A phenylalanine, set on a helix in the company of arginines and lysines, is the landmark of this site on a bacterial TNase-like domain-containing protein. Every structure and binding outcome described here was computed rather than measured.

Target: MRIESGLIVRKYLFYFSVFFLTILSSGFLSGRPLLAHEWFHVKWVNDGDTILLADGRHVRYIGINAPEIDHENKKAEVFGYEAKKYNQTLVLYKMVRLEFDKETHDRYGRTLAYVFLSNGVFVNKVLIEQGYAYCLSRRPNIKYDSVLLQSQRDAMSAKRKIWSNWKEKKRRYWGNRRSKRFHYTTCSFGKMIARENKIVFLRMWDAFRAGYAPCKKCMVRGVGEN

Starting binder: MTELRRYLFENQDPEESQEERFRKRYERIMNHFGEEMHGFHEDTDDLKRKGEPITERLLLSYMKAFMEGFEELFELMEEVVEYYERK

Structure prediction before any mutation:
């Protein structure tokens, strides 16, 4: 058999390939990926529930909604910039891990994720827990809905931030069990709720405590406004 | 099977009449339309607030969701007509 330079190099590539495949197979056979979590650098914080990664992806936090900041056509909601600032202290210029749910992108094309710090901090949960965001359930991405709701109940009980100085008049609201939205009884979207999904609340506080979020059509005022 | 179709036929009560099943299915379709209309308003209001245009991606996504609802509504209407024509 003739031995050529190309044959020797192929033997080395073969041995490195087998070694590499053996390492990957060993990790895979243990039922856990050999690779650790993939980490992404946060380049910018848009607001209290949206960030920009260094790889160019806009990430929208699943299951939460923060008060709005100033935009060209509308003034900031109460706590909007404080929520943004708090999100900045959590994640800006740090490495984060993304965990996905059933839908990985919204209808804007943003990445939908649960976001974690290297020390295990669950960013979506902390923003709720500290009163800088409220639960916003949206099917089918409901994996951590109960965890987020318990954190919201804790923030409400402690009267943190958006829950501080809460005042409202009793009035009737229609909740939709499927969408987790609540409406004034005069709302056209509220009138389309299936009877099996309709629930009545007498206070917005009770709707929030049950994990419902306000309809943006009929309830135009932001959370934390009296 | 679509997410909407799964919703329309989940949690069936075997003791319900066919008329009750039709009514529930109709109400679930209307519930779907209400949710999608509200979502469209939320998303377009967010864009308006930011001074950003409605994208083709966003519009197409909602149009597909509305079309899905109409397909299910027409299927229901066909079944209702057939049922009462036999009765």
């Amino acid at each position: 058999m003739r031995i050529e330079s190309g044959l020797i190099v192929r033997k080395y590539l073969f041995y490195f390939s087998v070694f590499f495949l053996t390492i990957l197979s060993s990790g895979f056979l243990s039922g856990r990926p050999l690779l650790a979590h993939e980490w992404f650098h946060v380049k910018w914080v848009n607001d209290g529930d949206t960030i920009l990664l260094a790889d160019g992806r806009h990430v929208r936090y699943i299951g939460i909604n923060a008060p709005e900041i100033d935009h060209e056509n509308k003034k900031a909601e109460v706590f909007g910039y404080e929520a943004k600032k708090y999100n900045q202290t959590l994640v800006l210029y740090k490495m984060v891990r993304l965990e996905f749910d059933k839908e990985t992108h919204d209808r804007y094309g943003r990445t939908l994720a649960y976001v974690f710090l290297s020390n295990g901090v669950f960013v979506n949960k902390v923003l709720i827990e500290q009163g800088y965001a409220y639960c916003l359930s949206r099917r089918p991405n409901i994996k951590y809905d109960s965890v987020l709701l318990q954190s919201q109940r804790d923030a409400m009980s402690a009267k943190r931030k958006i829950w501080s100085n809460w005042k409202e008049k009793k009035r009737r609201y229609w909740g939709n069990r499927r969408s987790k939205r609540f409406h004034y009884t005069t709302c056209s979207f509220g009138k389309m709720i299936a009877r099996e999904n309709k629930i009545v609340f007498l206070r917005m506080w009770d709707a929030f405590r049950a994990g419902y979020a306000p309809c943006k059509k009929c309830m135009v005022r932001g959370v934390g406004e009296n | 099977m679509t997410e909407l179709r799964r919703y329309l036929f989940e949690n069936q009560d075997p003791e319900e009449s066919q008329e009750e099943r039709f009514r529930k299915r109709y109400e679930r379709i209307m519930n779907h339309f209400g949710e999608e209309m509200h979502g469209f308003h939320e998303d377009t209001d967010d864009l308006k607030r930011k001074g950003e245009p409605i994208t083709e991606r966003l519009l197409l996504s909602y149009m597909k969701a509305f079309m899905e609802g109409f397909e299910e509504l027409f299927e229901l209407m066909e079944e209702v007509v057939e049922y009462y024509e036999r009765k």

The binder was an 87-residue helical minibinder. Its second helix laid M37, H38 and H41 against that phenylalanine, the target's F189, while its third helix rested on the target's R107. Each variant was made from the best design so far, and all substitutions refer to the binder.

## E3P/E27M

This pair made a far poorer predicted binder. E3, on the first helix, had formed a salt bridge with the target's R139, and E27, on the second, with its R195. Neither replacement can pair with arginine, and proline may also disturb a helix. The variant could not be placed reliably, so the cause stayed uncertain.

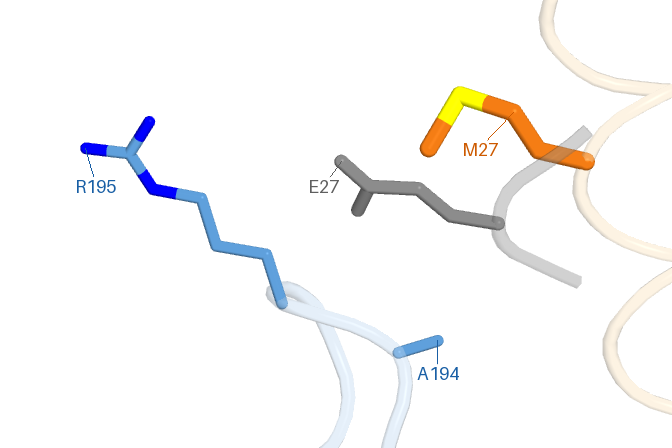
E27M beside target A194 and R195, with the old side chain gray, the new one orange and target residues blue. Here and below, any dashes link polar atoms that lie close in one sampled model; the description keeps to bonds found in a majority of the models.

## M37H/E42R

Predicted affinity decreased sharply with M37H/E42R. M37 had lain against the target's F189 and M192, and E42 against its K216. No dependable complex emerged, but histidine plausibly suits that greasy patch less well than methionine, and arginine would bring positive charge toward a lysine.

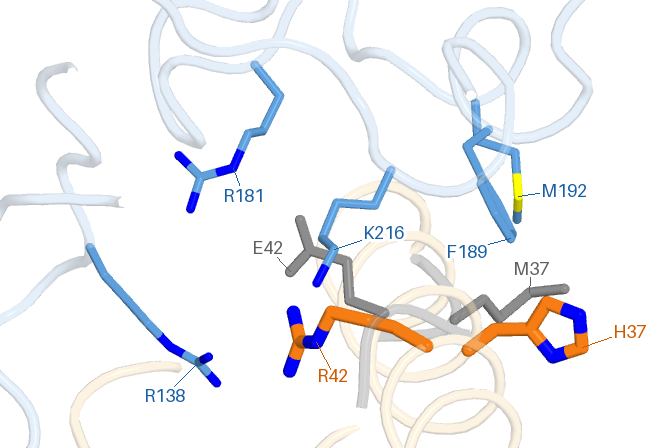
E42R and M37H with target R138, R181, F189, M192 and K216.

## E42K/D43R/K48R

These substitutions were predicted to be severely damaging, leaving the binding mode undefined. D43 had hydrogen-bonded to the target's Y108, and the backbone of K48 to its N73. Turning neighbouring acids into bases on an arginine-rich surface seems a likelier cause than the conservative K48R.

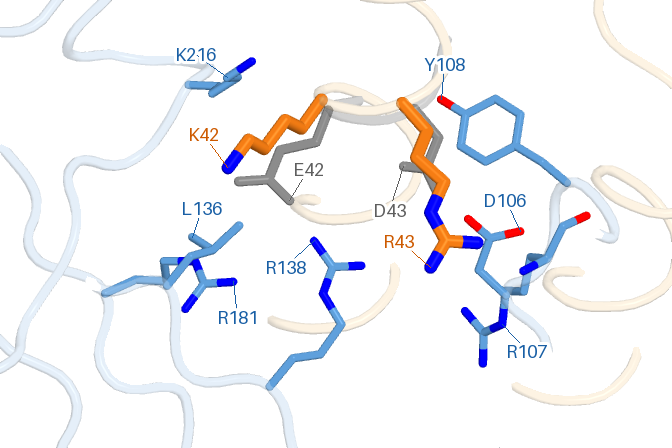
E42K and D43R laid onto the earlier pose, near target Y108, R138, R181 and K216.

## E27L/K50Y/L58V

This variant was a much poorer predicted binder, with no trustworthy pose. It removed the acid that paired with target R195, and altered the side chains resting on target H71 (K50) and R107 (L58). Their separate costs could not be told apart.

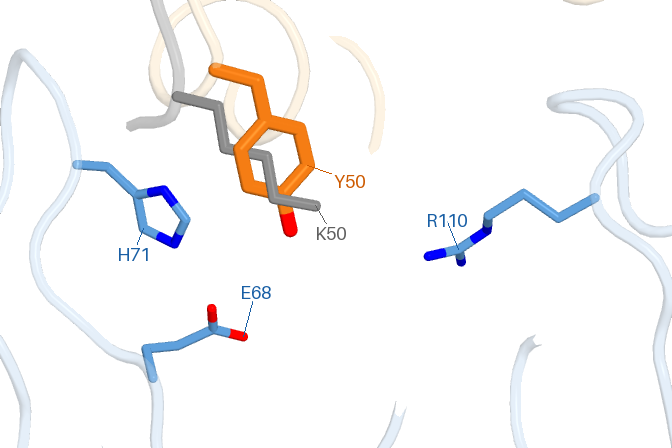
K50Y with target E68, H71 and R110.

## N31D/T55N

N31D/T55N increased predicted affinity and became the best design so far. On the second helix, D31 kept the asparagine's hydrogen bonds to the target's N176, N197 and A194 backbone. Loop position 55 made no lasting contact before or after. The contacts thus leave the gain unexplained, although a carboxylate may be a stronger acceptor in these basic surroundings.

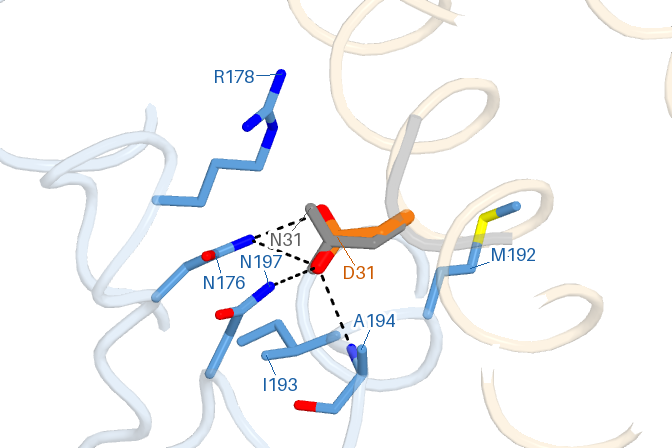
N31D among target N176, A194 and N197.

## R28K/S61W

The result was a poorer predicted binder. K28 preserved the salt bridge to target E196, while W61 still leaned on target R107 but lacked the serine's hydrogen bond. That loss, or the bulk of the indole, may have outweighed new contacts elsewhere, though the lysine could also have contributed.

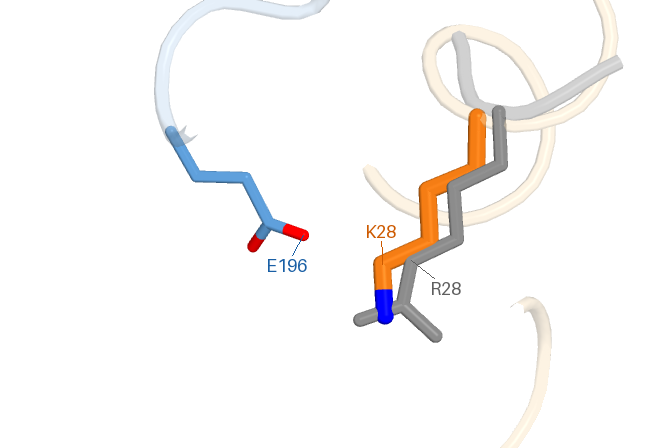
R28K opposite target E196.

## H38E/K50N

Predicted affinity increased greatly with H38E/K50N, and both were carried forward. E38 gave up the histidine's hydrogen bond to the target's K216 backbone, but stayed against its F189 and C215 and now reached R181. The binder's E42 also gained a salt bridge to R181. Position 50 left target H71 and only grazed the region around D47. An acid near R181 is an attractive explanation, but the substitutions were not tested apart.

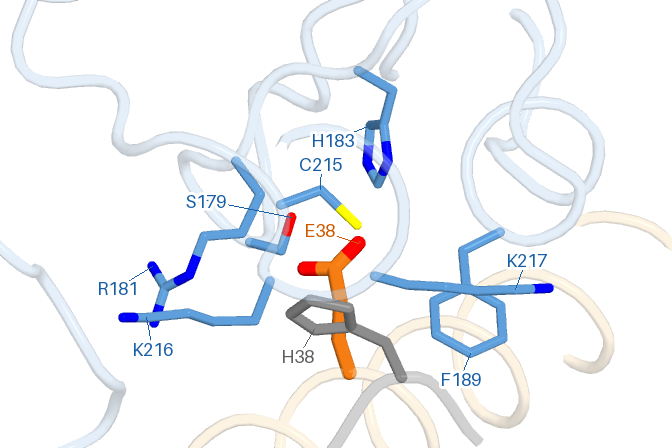
H38E with target R181, F189, C215 and K216.

## E42I/L58Y

This pair was predicted to be damaging. I42 still touched target K216 but forfeited the glutamate's salt bridges to R138 and R181, probably the main cost. Y58 remained against target R107 and Y108, without the leucine's backbone hydrogen bond to R107. The binder's E35 also lost its pairing with target R178.

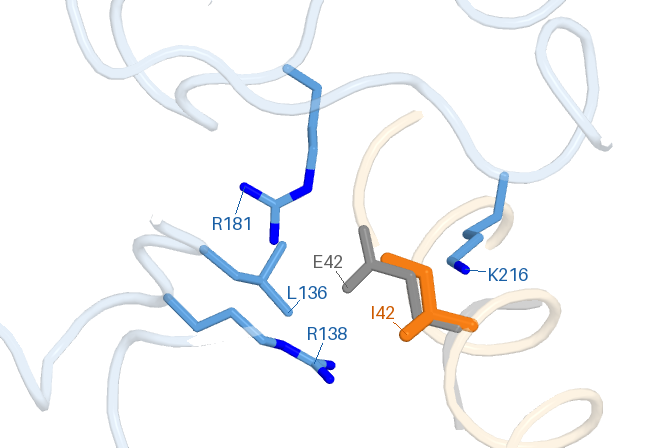
E42I with target L136, R138, R181 and K216.

## K48R/A65E

Predicted affinity was essentially unchanged, and neither substitution was kept. E65, on the third helix, formed a salt bridge with target R107, which alanine had only brushed. R48, at a position that had been free of the target, approached its like-charged K74. The effects may have cancelled, or both may have been small.

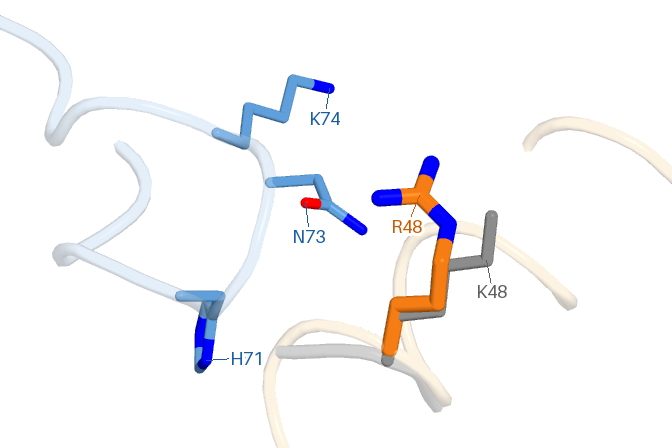
K48R near target H71, N73 and K74.

## D31E/L58M

D31E/L58M was predicted to be tolerated, with no gain, and was not retained. E31 held the hydrogen bonds to target N197 and the A194 backbone, while the binder's E35 took over bonding to N176. M58 kept its backbone bond to target R107 and its packing against Y108. Both positions apparently accept a chemically similar side chain.

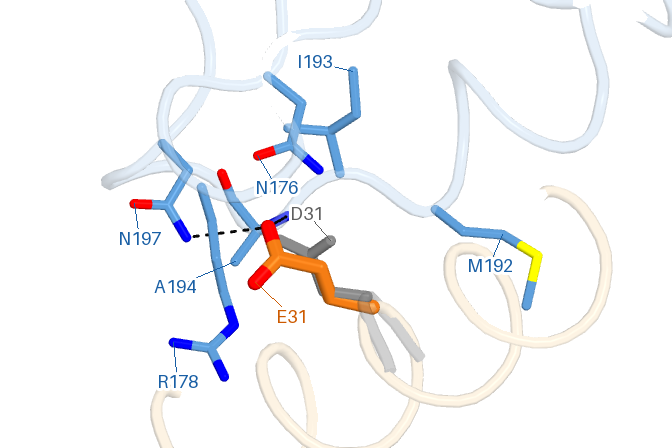
D31E among target N176, A194 and N197.

## R28Q/E38Q/L58R

This combination gave a far poorer predicted binder. Q28 lost the salt bridge to target E196. Q38 remained beside target R181 and F189, but without its charge or its contact with C215. R58 lost its hold on target R107, and the binder's nearby E52, P53 and N55 let go of Y108. Each substitution plausibly worsened the local charge match, so none can be singled out.

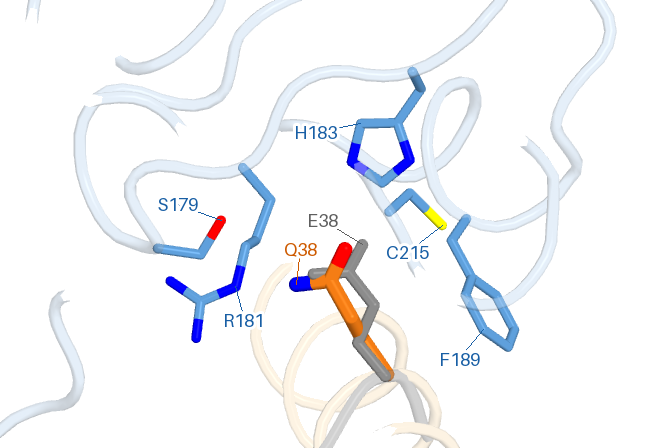
E38Q with target R181, F189 and C215.

## G34V/Y62D

Predicted affinity decreased steeply with this pair. V34 pressed against target F189 and M192, which glycine had scarcely reached. D62 exchanged the tyrosine's packing on target R107 and hydrogen bond to R138 for a salt bridge with R107. The binder's D31 and E38 both shed contacts, suggesting that valine wedged the second helix away, although losing the aromatic ring may have mattered as much.

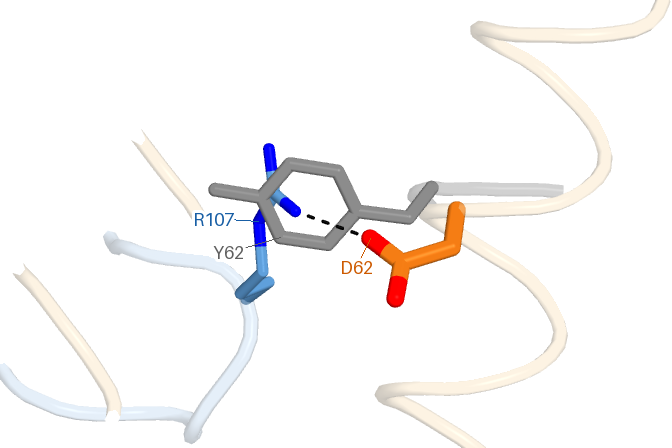
Y62D beside target R107, with the old binder laid onto the new pose.

## Q12E/H32F/H41Y

These substitutions were predicted to be advantageous, and the variant became the best design so far. H41 had touched only the target's F189, whereas Y41 also lay against K216 and K217. A larger ring spanning the lysines' aliphatic stems could account for the gain. Positions 12 and 32 stayed clear of the target, though an effect on the binder's own fold is possible.

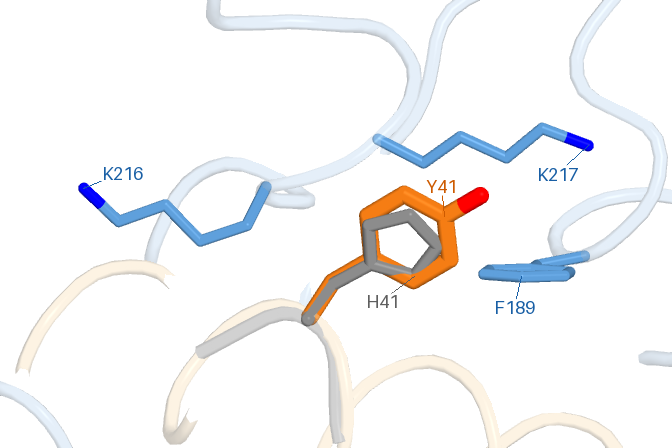
H41Y with target F189, K216 and K217.

## F33W/E36V

This variant was neither a better nor a poorer predicted binder, and was set aside. W33, like the phenylalanine before it, merely skimmed target M192. V36 dropped the salt bridge to target R107, which suggests that this particular ion pair was dispensable.

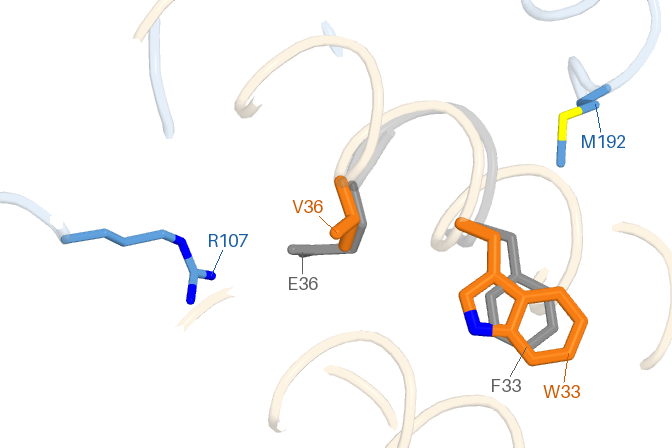
F33W and E36V with target R107 and M192.

## R23A/E27A/E35D

Predicted affinity decreased with these substitutions. The alanines abandoned target R195, removing the like-charge approach of R23 but also its packing and the salt bridge from E27. D35 hydrogen-bonded to target N176 in place of the glutamate's salt bridges to R139 and R178, presumably for lack of reach. Either loss could explain the outcome.

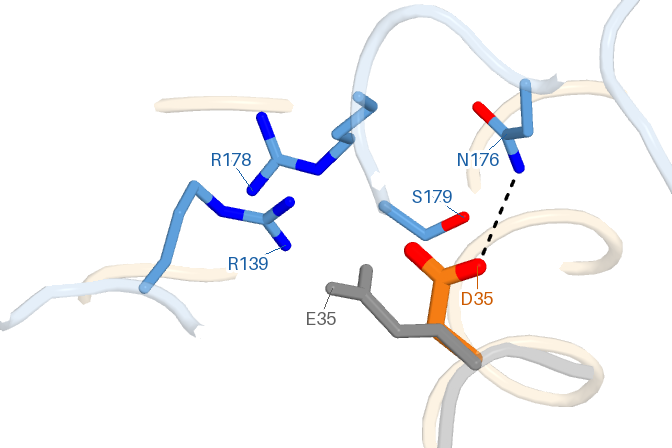
E35D with target R139, N176, R178 and S179.

## R28F/D31P

R28F/D31P was predicted to be highly damaging. F28 no longer engaged target E196. P31 still touched target A194 but made none of the aspartate's hydrogen bonds, and a proline here probably distorted the second helix. The binder's Y7 also parted from target R178 and N197.

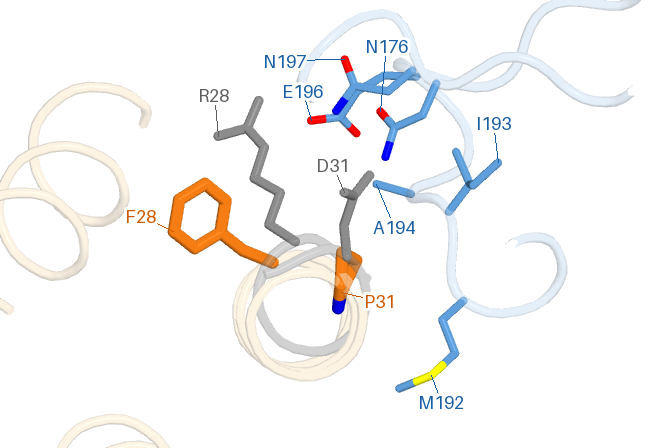
D31P and R28F with target N176, A194, E196 and N197.

## The final design

The best design overall was N31D/T55N/H38E/K50N/Q12E/H32F/H41Y, a far better predicted binder than the start, with a confidently modelled interface.

Final binder: MTELRRYLFENEDPEESQEERFRKRYERIMDFFGEEMEGFYEDTDDLKRNGEPINERLLLSYMKAFMEGFEELFELMEEVVEYYERK

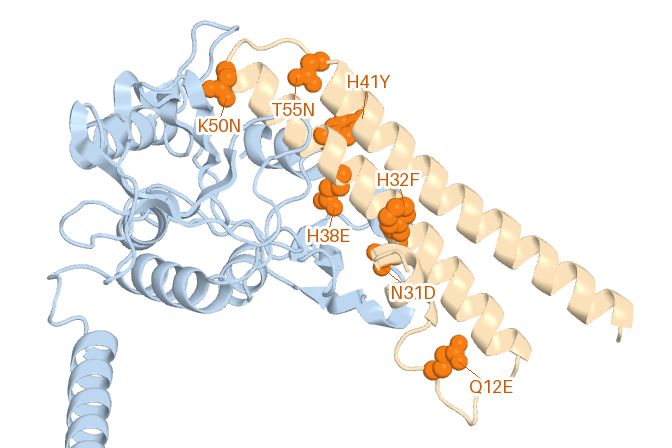
The whole final complex, with the target pale blue, the binder pale orange and side chains that differ from the start as orange spheres.

## What this target wants

The predictions favor an acidic second helix facing the target's basic surface. That means glutamate at binder position 27 for target R195, at 35 for R139 and R178, at 38 beside R181, and at 42 for R138 and R181. Position 31 suits aspartate or glutamate, hydrogen-bonding to target N197 and the A194 backbone. Positive charge fits where the target is acidic, as with binder R28 opposite E196 and binder R49 opposite D47 and D49.

Around the target's F189, the models favor methionine at 37 and tyrosine at 41, with glycine leaving room at 34. On the third helix, they favor leucine or methionine at 58, serine at 61 and tyrosine at 62 to cradle the target loop bearing R107 and Y108.

Because substitutions came in groups, these preferences are inferences. The changes to avoid appear to be neutralizing or reversing the acids at 27, 38 and 42, adding bulk at 34 or 61, and putting proline into a helix. A new salt bridge was no guarantee of higher predicted affinity, and those to target R107 seemed to offer little.